The target is a bacterial type II toxin-antitoxin system toxin of the PemK/MazF family.

Target sequence: MLQVRRGDIFNVNFGTRAGHEQEGLRPAIVVQSDFHCDLATLWVIPTSTRAHPDVDYHVPVTIQGQRALALIEQLTMIQRPRIKPENYLGHLTTEEMEEISDMMRIFGGLDPHYGLRF

Starting nanobody, numbered sequentially along the chain as the target is: QVQLQESGGGLVQAGGSLRLSCAASGSDFSIYNYGWYRQAPGKQRELLASITTQGDTYYADSVKDRFTISRDNAKNTVYLQINSLKPEDTAVYYCNSRLFRIGRPTERYWGQGTQVTVSS

Folding the sequences together gives this model.
């Protein structure tokens, strides 16, 4: 069984998707807890190189020297067999994962003190 | 067009070691990921180890702790140190390079292979 850790990057085939979801072959960042990475499914955040509006939930990342954006709003589940060892692309930096984690908390409504107004 | 040439194979006694080398030419070595595969007669080719452009490594469970992959960008060479060899490690060993570009299919190139034979 392929071992994965939070922050690992794999080139993943998302297949056909609806609407604004990312489809096709894209780098995806594993964001599932290391404590729970043995499940049949994994939470991942896809990336894109397309120009996007200047929004805070698109986190800049670098993947093998190539710039991309982690699309926090497109957090999704994939079946574990969609990741393959030959498509391993490395691991994000601590700084990149901290930014992703912070934005996941904010975007998920888990940080009521951040950006809240009366 | 990447060209890969493996070397370092041969006949070795069980418990012995070999260092396989893969010399790469024809393009910029530093932008490729590399892997080592093997194929025994009548079996499917299996991935043993890989190394990314940034030095991150993967090992198959069957060879973990016995095999070590490394790369030397100055020499355009990928190595596989294979220790504690067993008769079941007998196979042709292949070097593979992969060019990753976001949003594109991975380009893959193969060497011709080097034979490793482990006698009991």
């Amino acid at each position: 069984m392929l071992q994965v850790r939070r922050g690992d990057i794999f080139n993943v085939n998302f297949g056909t998707r609806a609407g604004h979801e990312q489809e096709g072959l894209r780098p995806a960042i594993v964001v599932q807890s290391d404590f729970h990475c043995d499940l049949a499914t994994l939470w991942v955040i896809p990336t894109s190189t397309r120009a996007h509006p200047d929004v805070d939930y698109h986190v800049p990342v670098t993947i093998q020297g190539q710039r991309a954006l982690a699309l926090i709003e497109q957090l999704t589940m994939i079946q574990r067999p969609r990741i393959k060892p030959e498509n391993y692309l490395g691991h994000l930096t601590t700084e990149e994962m901290e930014e992703i984690s912070d934005m996941m908390r904010i975007f998920g409504g888990l940080d009521p003190h951040y950006g809240l107004r009366f | 067009q990447v060209q890969l040439q493996e070397s370092g194979g041969g006949l070795v006694q069980a418990g012995g070691s070999l260092r396989l080398s893969c010399a790469a030419s024809g393009s910029d070595f530093s932008i490729y990921n590399y892997g080592w595969y093997r194929q025994a007669p009548g079996k499917q080719r299996e991935l043993l180890a890989s190394i990314t452009t940034q030095g991150d490594t993967y090992y198959a469970d069957s060879v973990k702790d016995r095999f070590t992959i490394s790369r030397d960008n100055a020499k355009n060479t990928v190595y596989l140190q294979i220790n504690s060899l067993k008769p079941e490690d007998t196979a042709v060993y292949y070097c593979n390079s992969r060019l990753f570009r976001i949003g594109r299919p991975t380009e893959r190139y193969w060497g011709q292979g080097t034979q490793v034979t482990v006698s009991s």

All structures and binding effects described here are computed predictions, and none is an experimental measurement.

The first candidate, T53A in the binder's CDR2, comes out behind the starting design in the prediction. The threonine only grazes target Q64, yet with alanine the complex can no longer be modelled with confidence. So light a contact hardly explains the loss, and the threonine may instead help to shape its own loop. The starting design remains the reference, the best design so far, on which each new replacement is made.

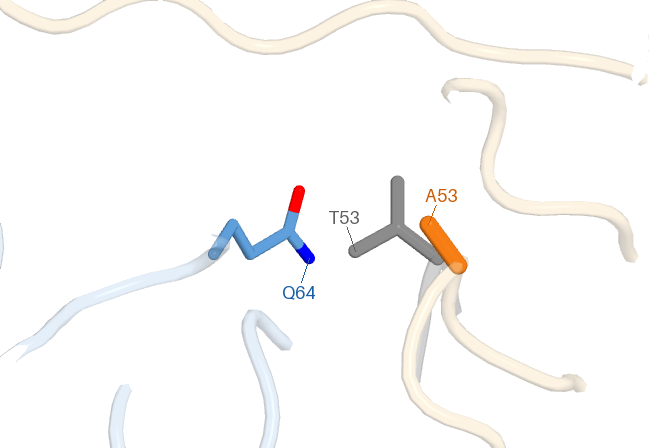
T53A beside target Q64, with the old side chain in gray, the new one in orange and target residues in blue. Throughout, dashed lines are the polar contacts of just the one model drawn; the text goes by what most predictions agree on, which may be fewer bonds.

Y58K, also in CDR2, falls far behind in the prediction. The tyrosine rests against target L2 and P85, both nonpolar, whereas the lysine variant has no reliable binding pose. A flexible chain ending in a charge is probably a poor substitute for a broad ring on this hydrophobic patch.

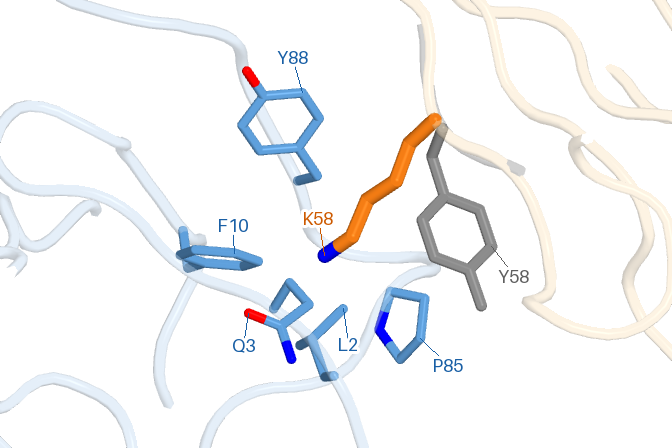
Y58K, overlaid on the reference pose, with target L2, Q3, F10, P85 and Y88.

With R104L in CDR3, the prediction is essentially unchanged. The arginine has no lasting contact with the target, and the leucine merely brushes target L25. Making this peripheral position hydrophobic creates no substantial packing, and the replacement is not kept.

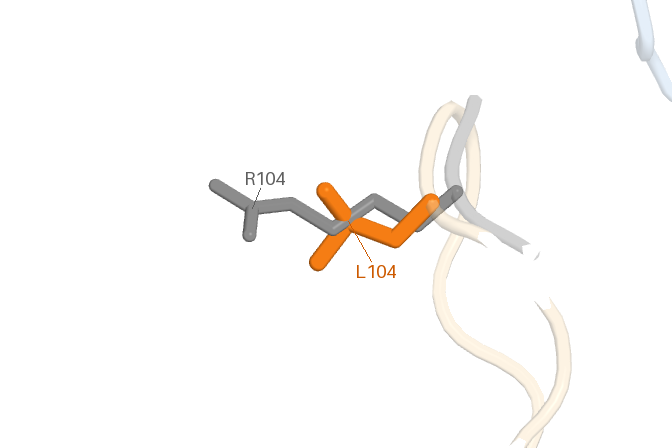
R104L, with no target residue near enough to be drawn.

The prediction puts T53H far behind the reference. Threonine's faint contact with target Q64 gives way to a complex that cannot be placed with any certainty. Since both a smaller residue and a larger ring do worse here, the position seems to depend on something particular to threonine, perhaps its compact shape or its hydroxyl.

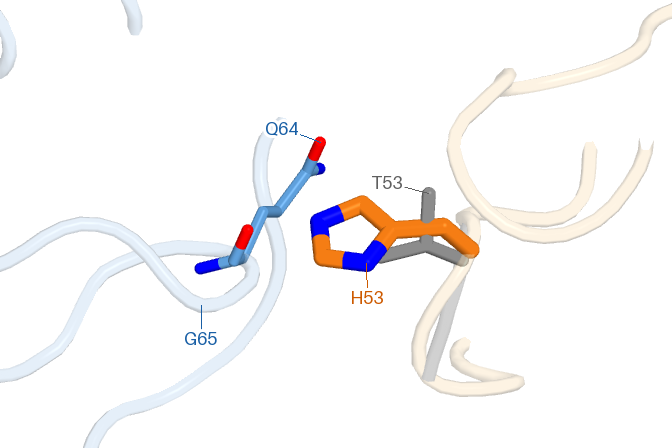
T53H, superimposed on the reference pose, near target Q64 and G65.

R101I in CDR3 comes out ahead in the prediction. Arginine and isoleucine alike only skim target Q66, and the differences appear in the binder's CDR2, where Q54 comes to lie against target Q64 and T52 leaves target Y88. The local contacts do not account for the gain. A branched, uncharged residue may steady the stretch between binder F100 and I102, both of which form backbone hydrogen bonds to target Q66. R101I is carried forward into a new reference.

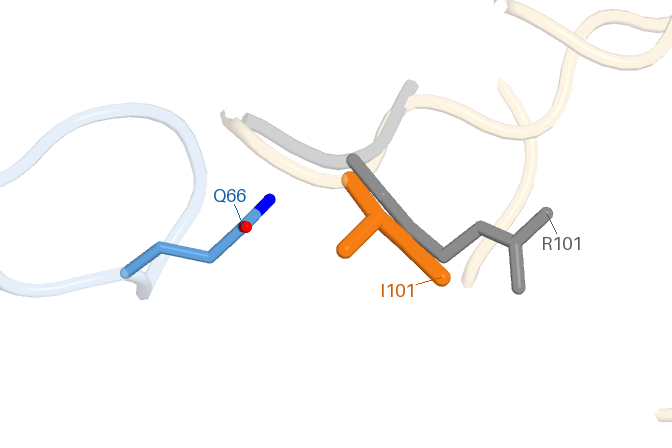
R101I next to target Q66.

Y58A trails the new reference by a wide margin in the prediction. In this model the tyrosine covers target L2, P85 and Y88, and cutting it back to a methyl group leaves no trustworthy pose. Alanine introduces no charge, so the result suggests that the patch needs enough nonpolar bulk to cover it.

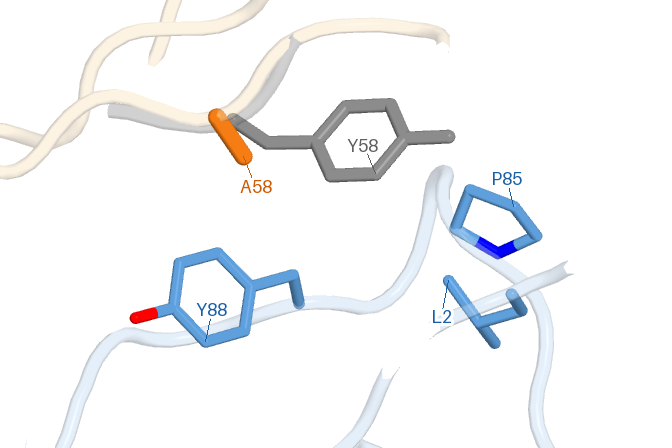
Y58A, laid over the reference pose, with target L2, P85 and Y88.

The R104E candidate moves ahead in the prediction. The arginine now lightly touches target Q22, while the glutamate makes no persistent contact, so no new bond explains the improvement. Leucine also removed the positive charge, on the earlier reference, and made little difference. This points tentatively to the added negative charge, acting on the loop itself or over a longer range. The reference now carries R101I/R104E.

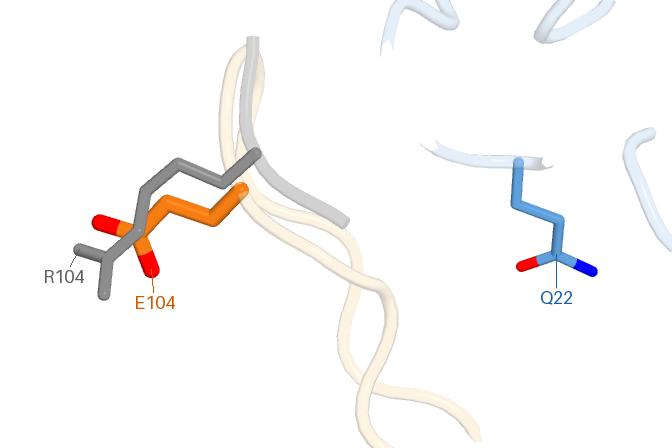
R104E in the vicinity of target Q22.

R108D, farther along CDR3, also comes out ahead in the prediction. A marginal contact between arginine and target N87 disappears, and aspartate finds no regular partner. Again the contacts offer no explanation. Target E86 is nearby and itself acidic, so simple attraction of opposite charges is an unconvincing account, and an effect on the binder's own loop or overall charge is at least as plausible. The reference becomes R101I/R104E/R108D.

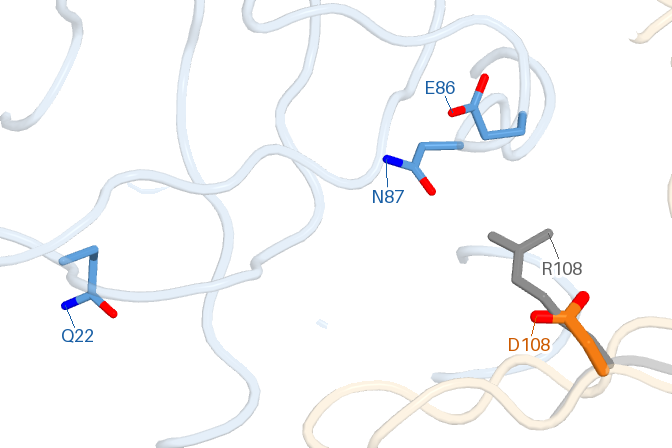
R108D with target Q22, E86 and N87.

D56N in CDR2 drops behind in the prediction. The aspartate lies against target Y88, G90 and H91, and hydrogen bonds to both the backbone and the side chain of H91. Asparagine stays against Y88 and G90 but loses its hold on H91. The two side chains are almost the same size, so the likely cause is chemical: a carboxylate accepts hydrogen bonds at both oxygens, whereas an amide swaps one of them for a donor and gives up the charge.

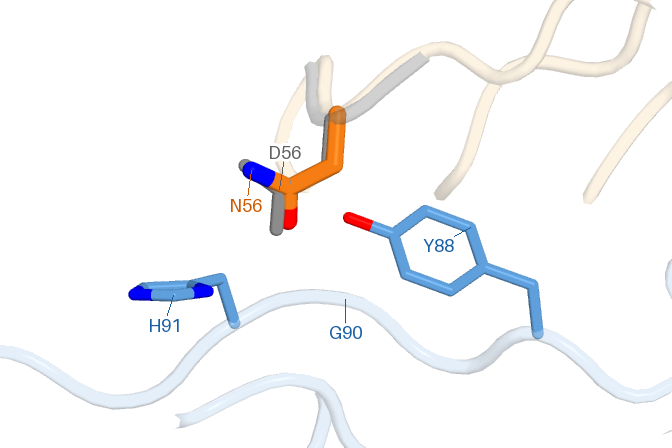
D56N alongside target Y88, G90 and H91.

For Y58L, the prediction is about level with the reference. Leucine preserves the tyrosine's packing against target L2 and P85 and also reaches target Y88, while the binder's framework residue L47 loses contact with target E86. Read together with lysine and alanine, this suggests that the site needs a sizeable hydrophobic group but can do without the aromatic ring or the hydroxyl. With no clear gain, tyrosine stays.

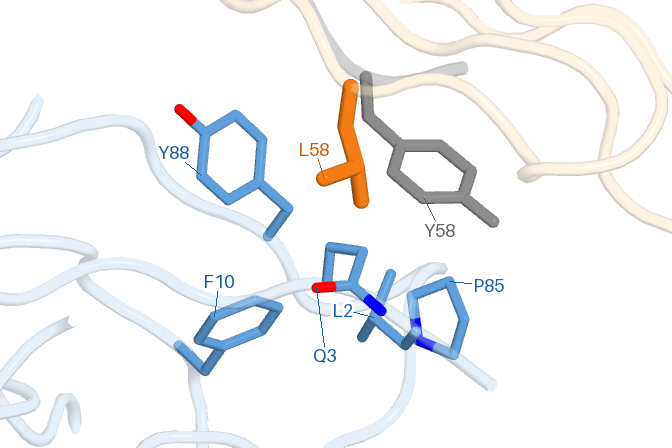
Y58L among target L2, Q3, F10, P85 and Y88.

Q54F in CDR2 ends up far behind in the prediction. The glutamine sits at the fringe of target Q64 and G65, and phenylalanine presses more fully against both. At the same time, binder D56 loses its packing on target Y88. The large, rigid ring may win its contact by shifting CDR2 out of a better position, a reminder that more contact at one residue need not improve the interface as a whole.

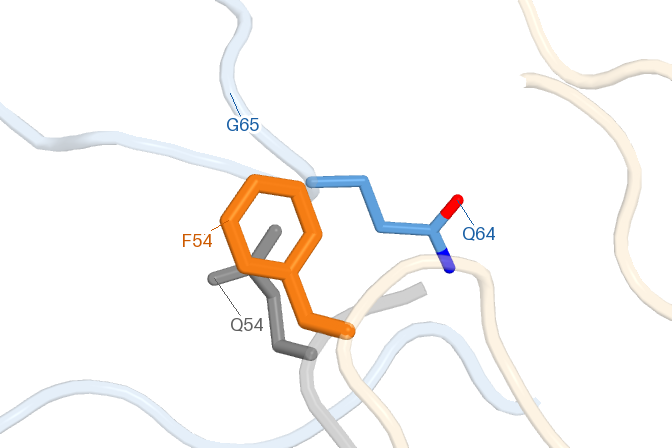
Q54F facing target Q64 and G65.

A large predicted setback follows from T52K, in the same loop. The threonine is tucked against target L89, and with lysine no dependable arrangement of the two proteins emerges. A long, charged side chain probably finds neither the room nor the water it needs beside this leucine.

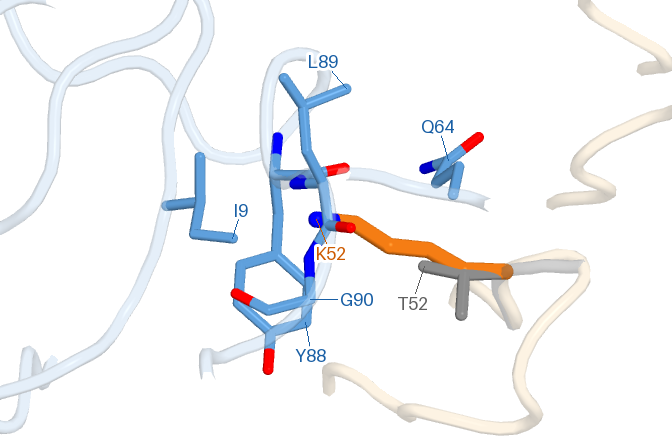
T52K, placed on the reference pose, with target I9, Q64, Y88, L89 and G90.

T52V roughly ties with the reference in the prediction. Valine has nearly the shape of threonine, with a methyl in place of the hydroxyl, and it keeps the contact with target L89 while adding target Y88. Elsewhere, binder D56 loses its hydrogen bond to the target H91 side chain, and binder I102 parts from target I63. The gains and losses may offset each other, and the hydroxyl appears dispensable. Threonine is retained.

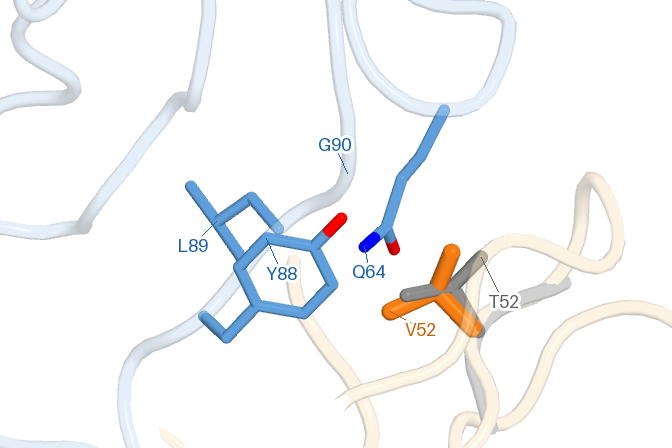
T52V with target Q64, Y88, L89 and G90.

The same exchange one position along, T53V, comes out behind in the prediction. Valine makes fuller contact with target Q64 than threonine does, but binder D56 loses its hydrogen bond to the target H91 side chain. That bond also vanished in T52V without a net penalty, so it is unlikely to be the whole explanation. Alanine, histidine and valine all lack the threonine hydroxyl, which suggests that this group helps to organize CDR2.

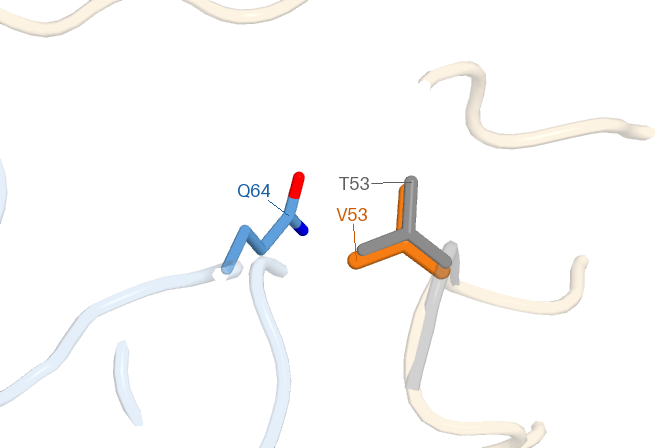
T53V next to target Q64.

R98G in CDR3 leaves the candidate far behind in the prediction. The arginine lies along target E86 and hydrogen bonds to its backbone and to target N87. With glycine, the model finds no convincing pose. The replacement removes a long hydrogen bond donor and also loosens the backbone at the base of the loop, and either change could contribute.

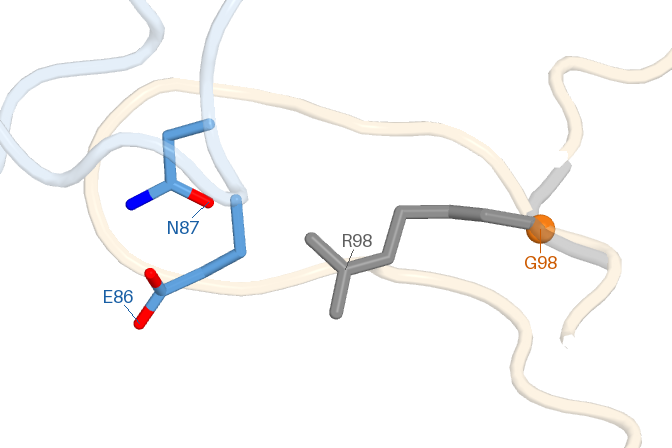
R98G, overlaid on the reference pose, with target E86 and N87.

Shortening the side chain with I101V makes no appreciable difference in the prediction. Valine, like isoleucine, has only glancing contact with target Q66. The extra carbon of isoleucine thus seems to do little, which fits the idea that this position benefits from a branched, uncharged residue more than from direct packing. The reference keeps isoleucine.

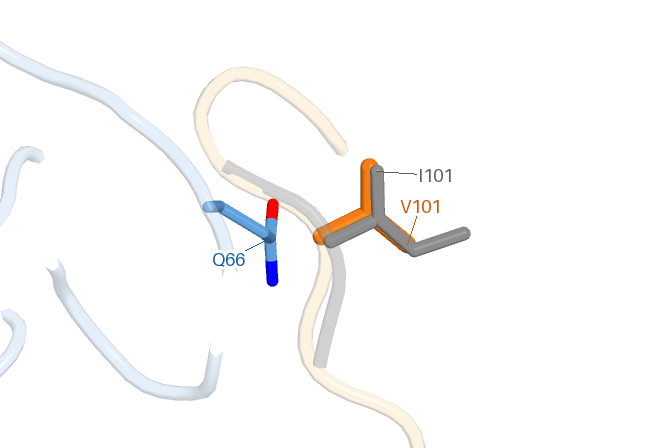
I101V beside target Q66.

N33R, in CDR1, lands far behind in the prediction. The asparagine hydrogen bonds to target Q64, and the arginine variant cannot be positioned on the target with confidence. Arginine is also a good hydrogen bond donor, but it is much longer and carries a charge, so it probably cannot fit where the short amide meets its partner.

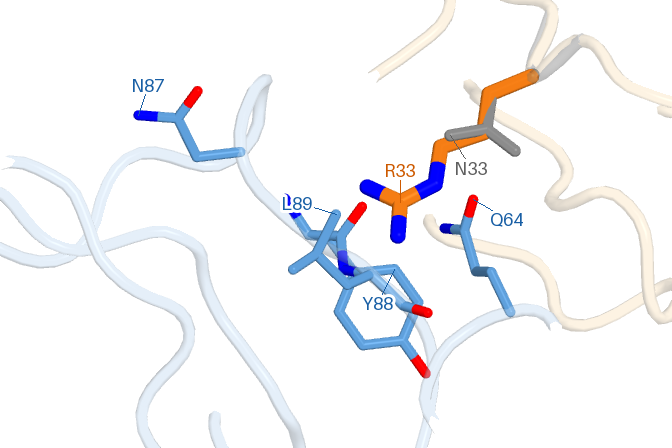
N33R, superimposed on the reference pose, with target Q64, N87, Y88 and L89.

Q54I keeps pace with the reference in the prediction and is not adopted. Where glutamine grazes target Q64 and G65, isoleucine grazes only Q64, and binder T52 gains packing against that same target residue. A nonpolar side chain is therefore tolerated here, and the trouble with phenylalanine more likely comes from its size and shape.

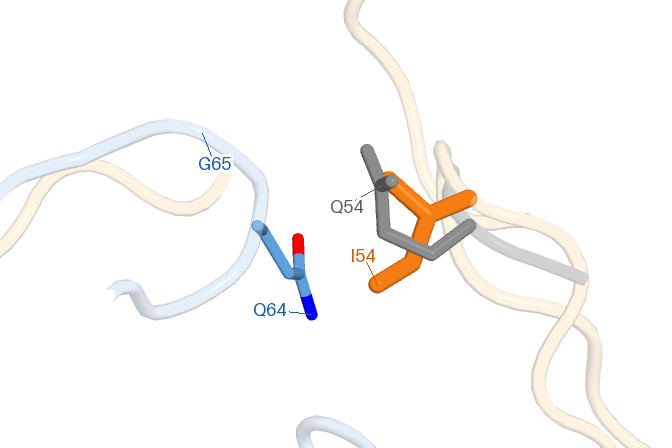
Q54I near target Q64 and G65.

T52W comes out far behind in the prediction. Tryptophan gives up the threonine's contact with target L89 and lies against target Q64 and Y88 instead. Binder D56 loses its packing on target G90 and its hydrogen bond to the H91 side chain, and binder R98 loses its bond to target N87. The bulky ring appears to disturb both CDR2 and CDR3 contacts. Together with lysine and valine, it marks this as a site for a small residue.

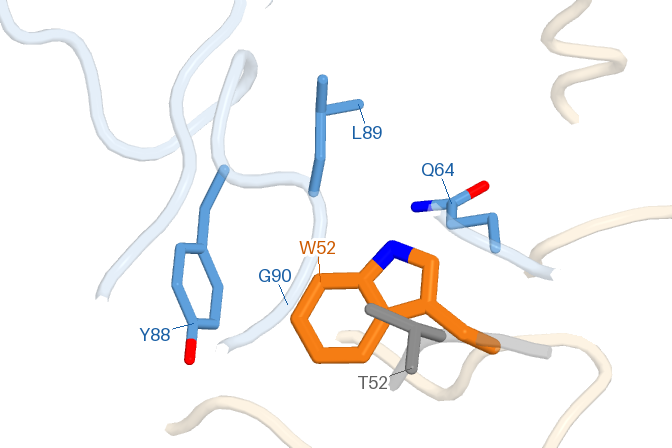
T52W with target Q64, Y88, L89 and G90.

The best design overall is R101I/R104E/R108D, which comes out far ahead of the starting nanobody in the prediction, although its modelled interface is only moderately confident.

Final sequence: QVQLQESGGGLVQAGGSLRLSCAASGSDFSIYNYGWYRQAPGKQRELLASITTQGDTYYADSVKDRFTISRDNAKNTVYLQINSLKPEDTAVYYCNSRLFIIGEPTEDYWGQGTQVTVSS

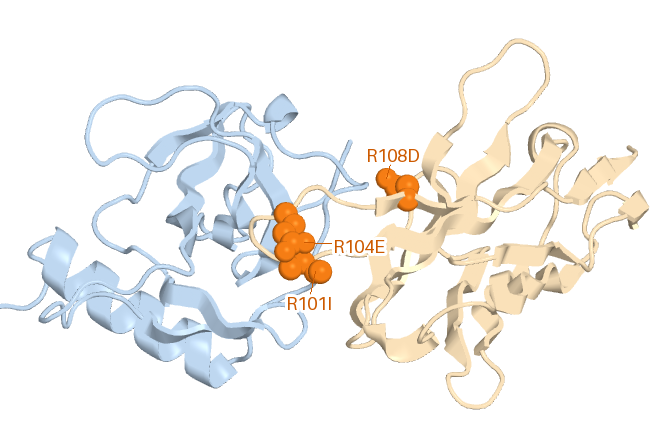
The final complex, with the target in pale blue, the binder in pale orange and the side chains changed by R101I/R104E/R108D as orange spheres.

Against this target, the predictions favor a binder that preserves a close fit to the segment from P85 to H91 and to the region around Q64 and Q66. On the binder, position 56 does better with aspartate than with its amide, hydrogen bonding to target H91. R98 supplies the hydrogen bonds to target E86 and N87, and the short amide of N33 meets target Q64. Position 58 needs a substantial hydrophobic side chain, tyrosine or leucine, over target L2 and P85. Position 52 suits a small branched residue, threonine or valine, against target L89, and position 53 prefers threonine to every alternative tried.

Binder F100 packs against target N11, P27, I63 and L89, and binder I102 against target P27, T49, I63 and Q66, with both forming backbone hydrogen bonds to Q66. Framework L47 rests on target P85 and E86. These binder positions are never varied, so the case for their hydrophobic side chains rests on the modelled contacts alone.

The predicted gains all come from replacing CDR3 arginines that make little or no contact, with isoleucine or valine favored at 101, glutamate at 104 and aspartate at 108. That lesson does not extend to R98, whose removal is costly. The predictions also argue against long, positively charged side chains at binder positions 33, 52 and 58, bulky rings at 52, 53 and 54, and stripping away the side chain at 58 or 98.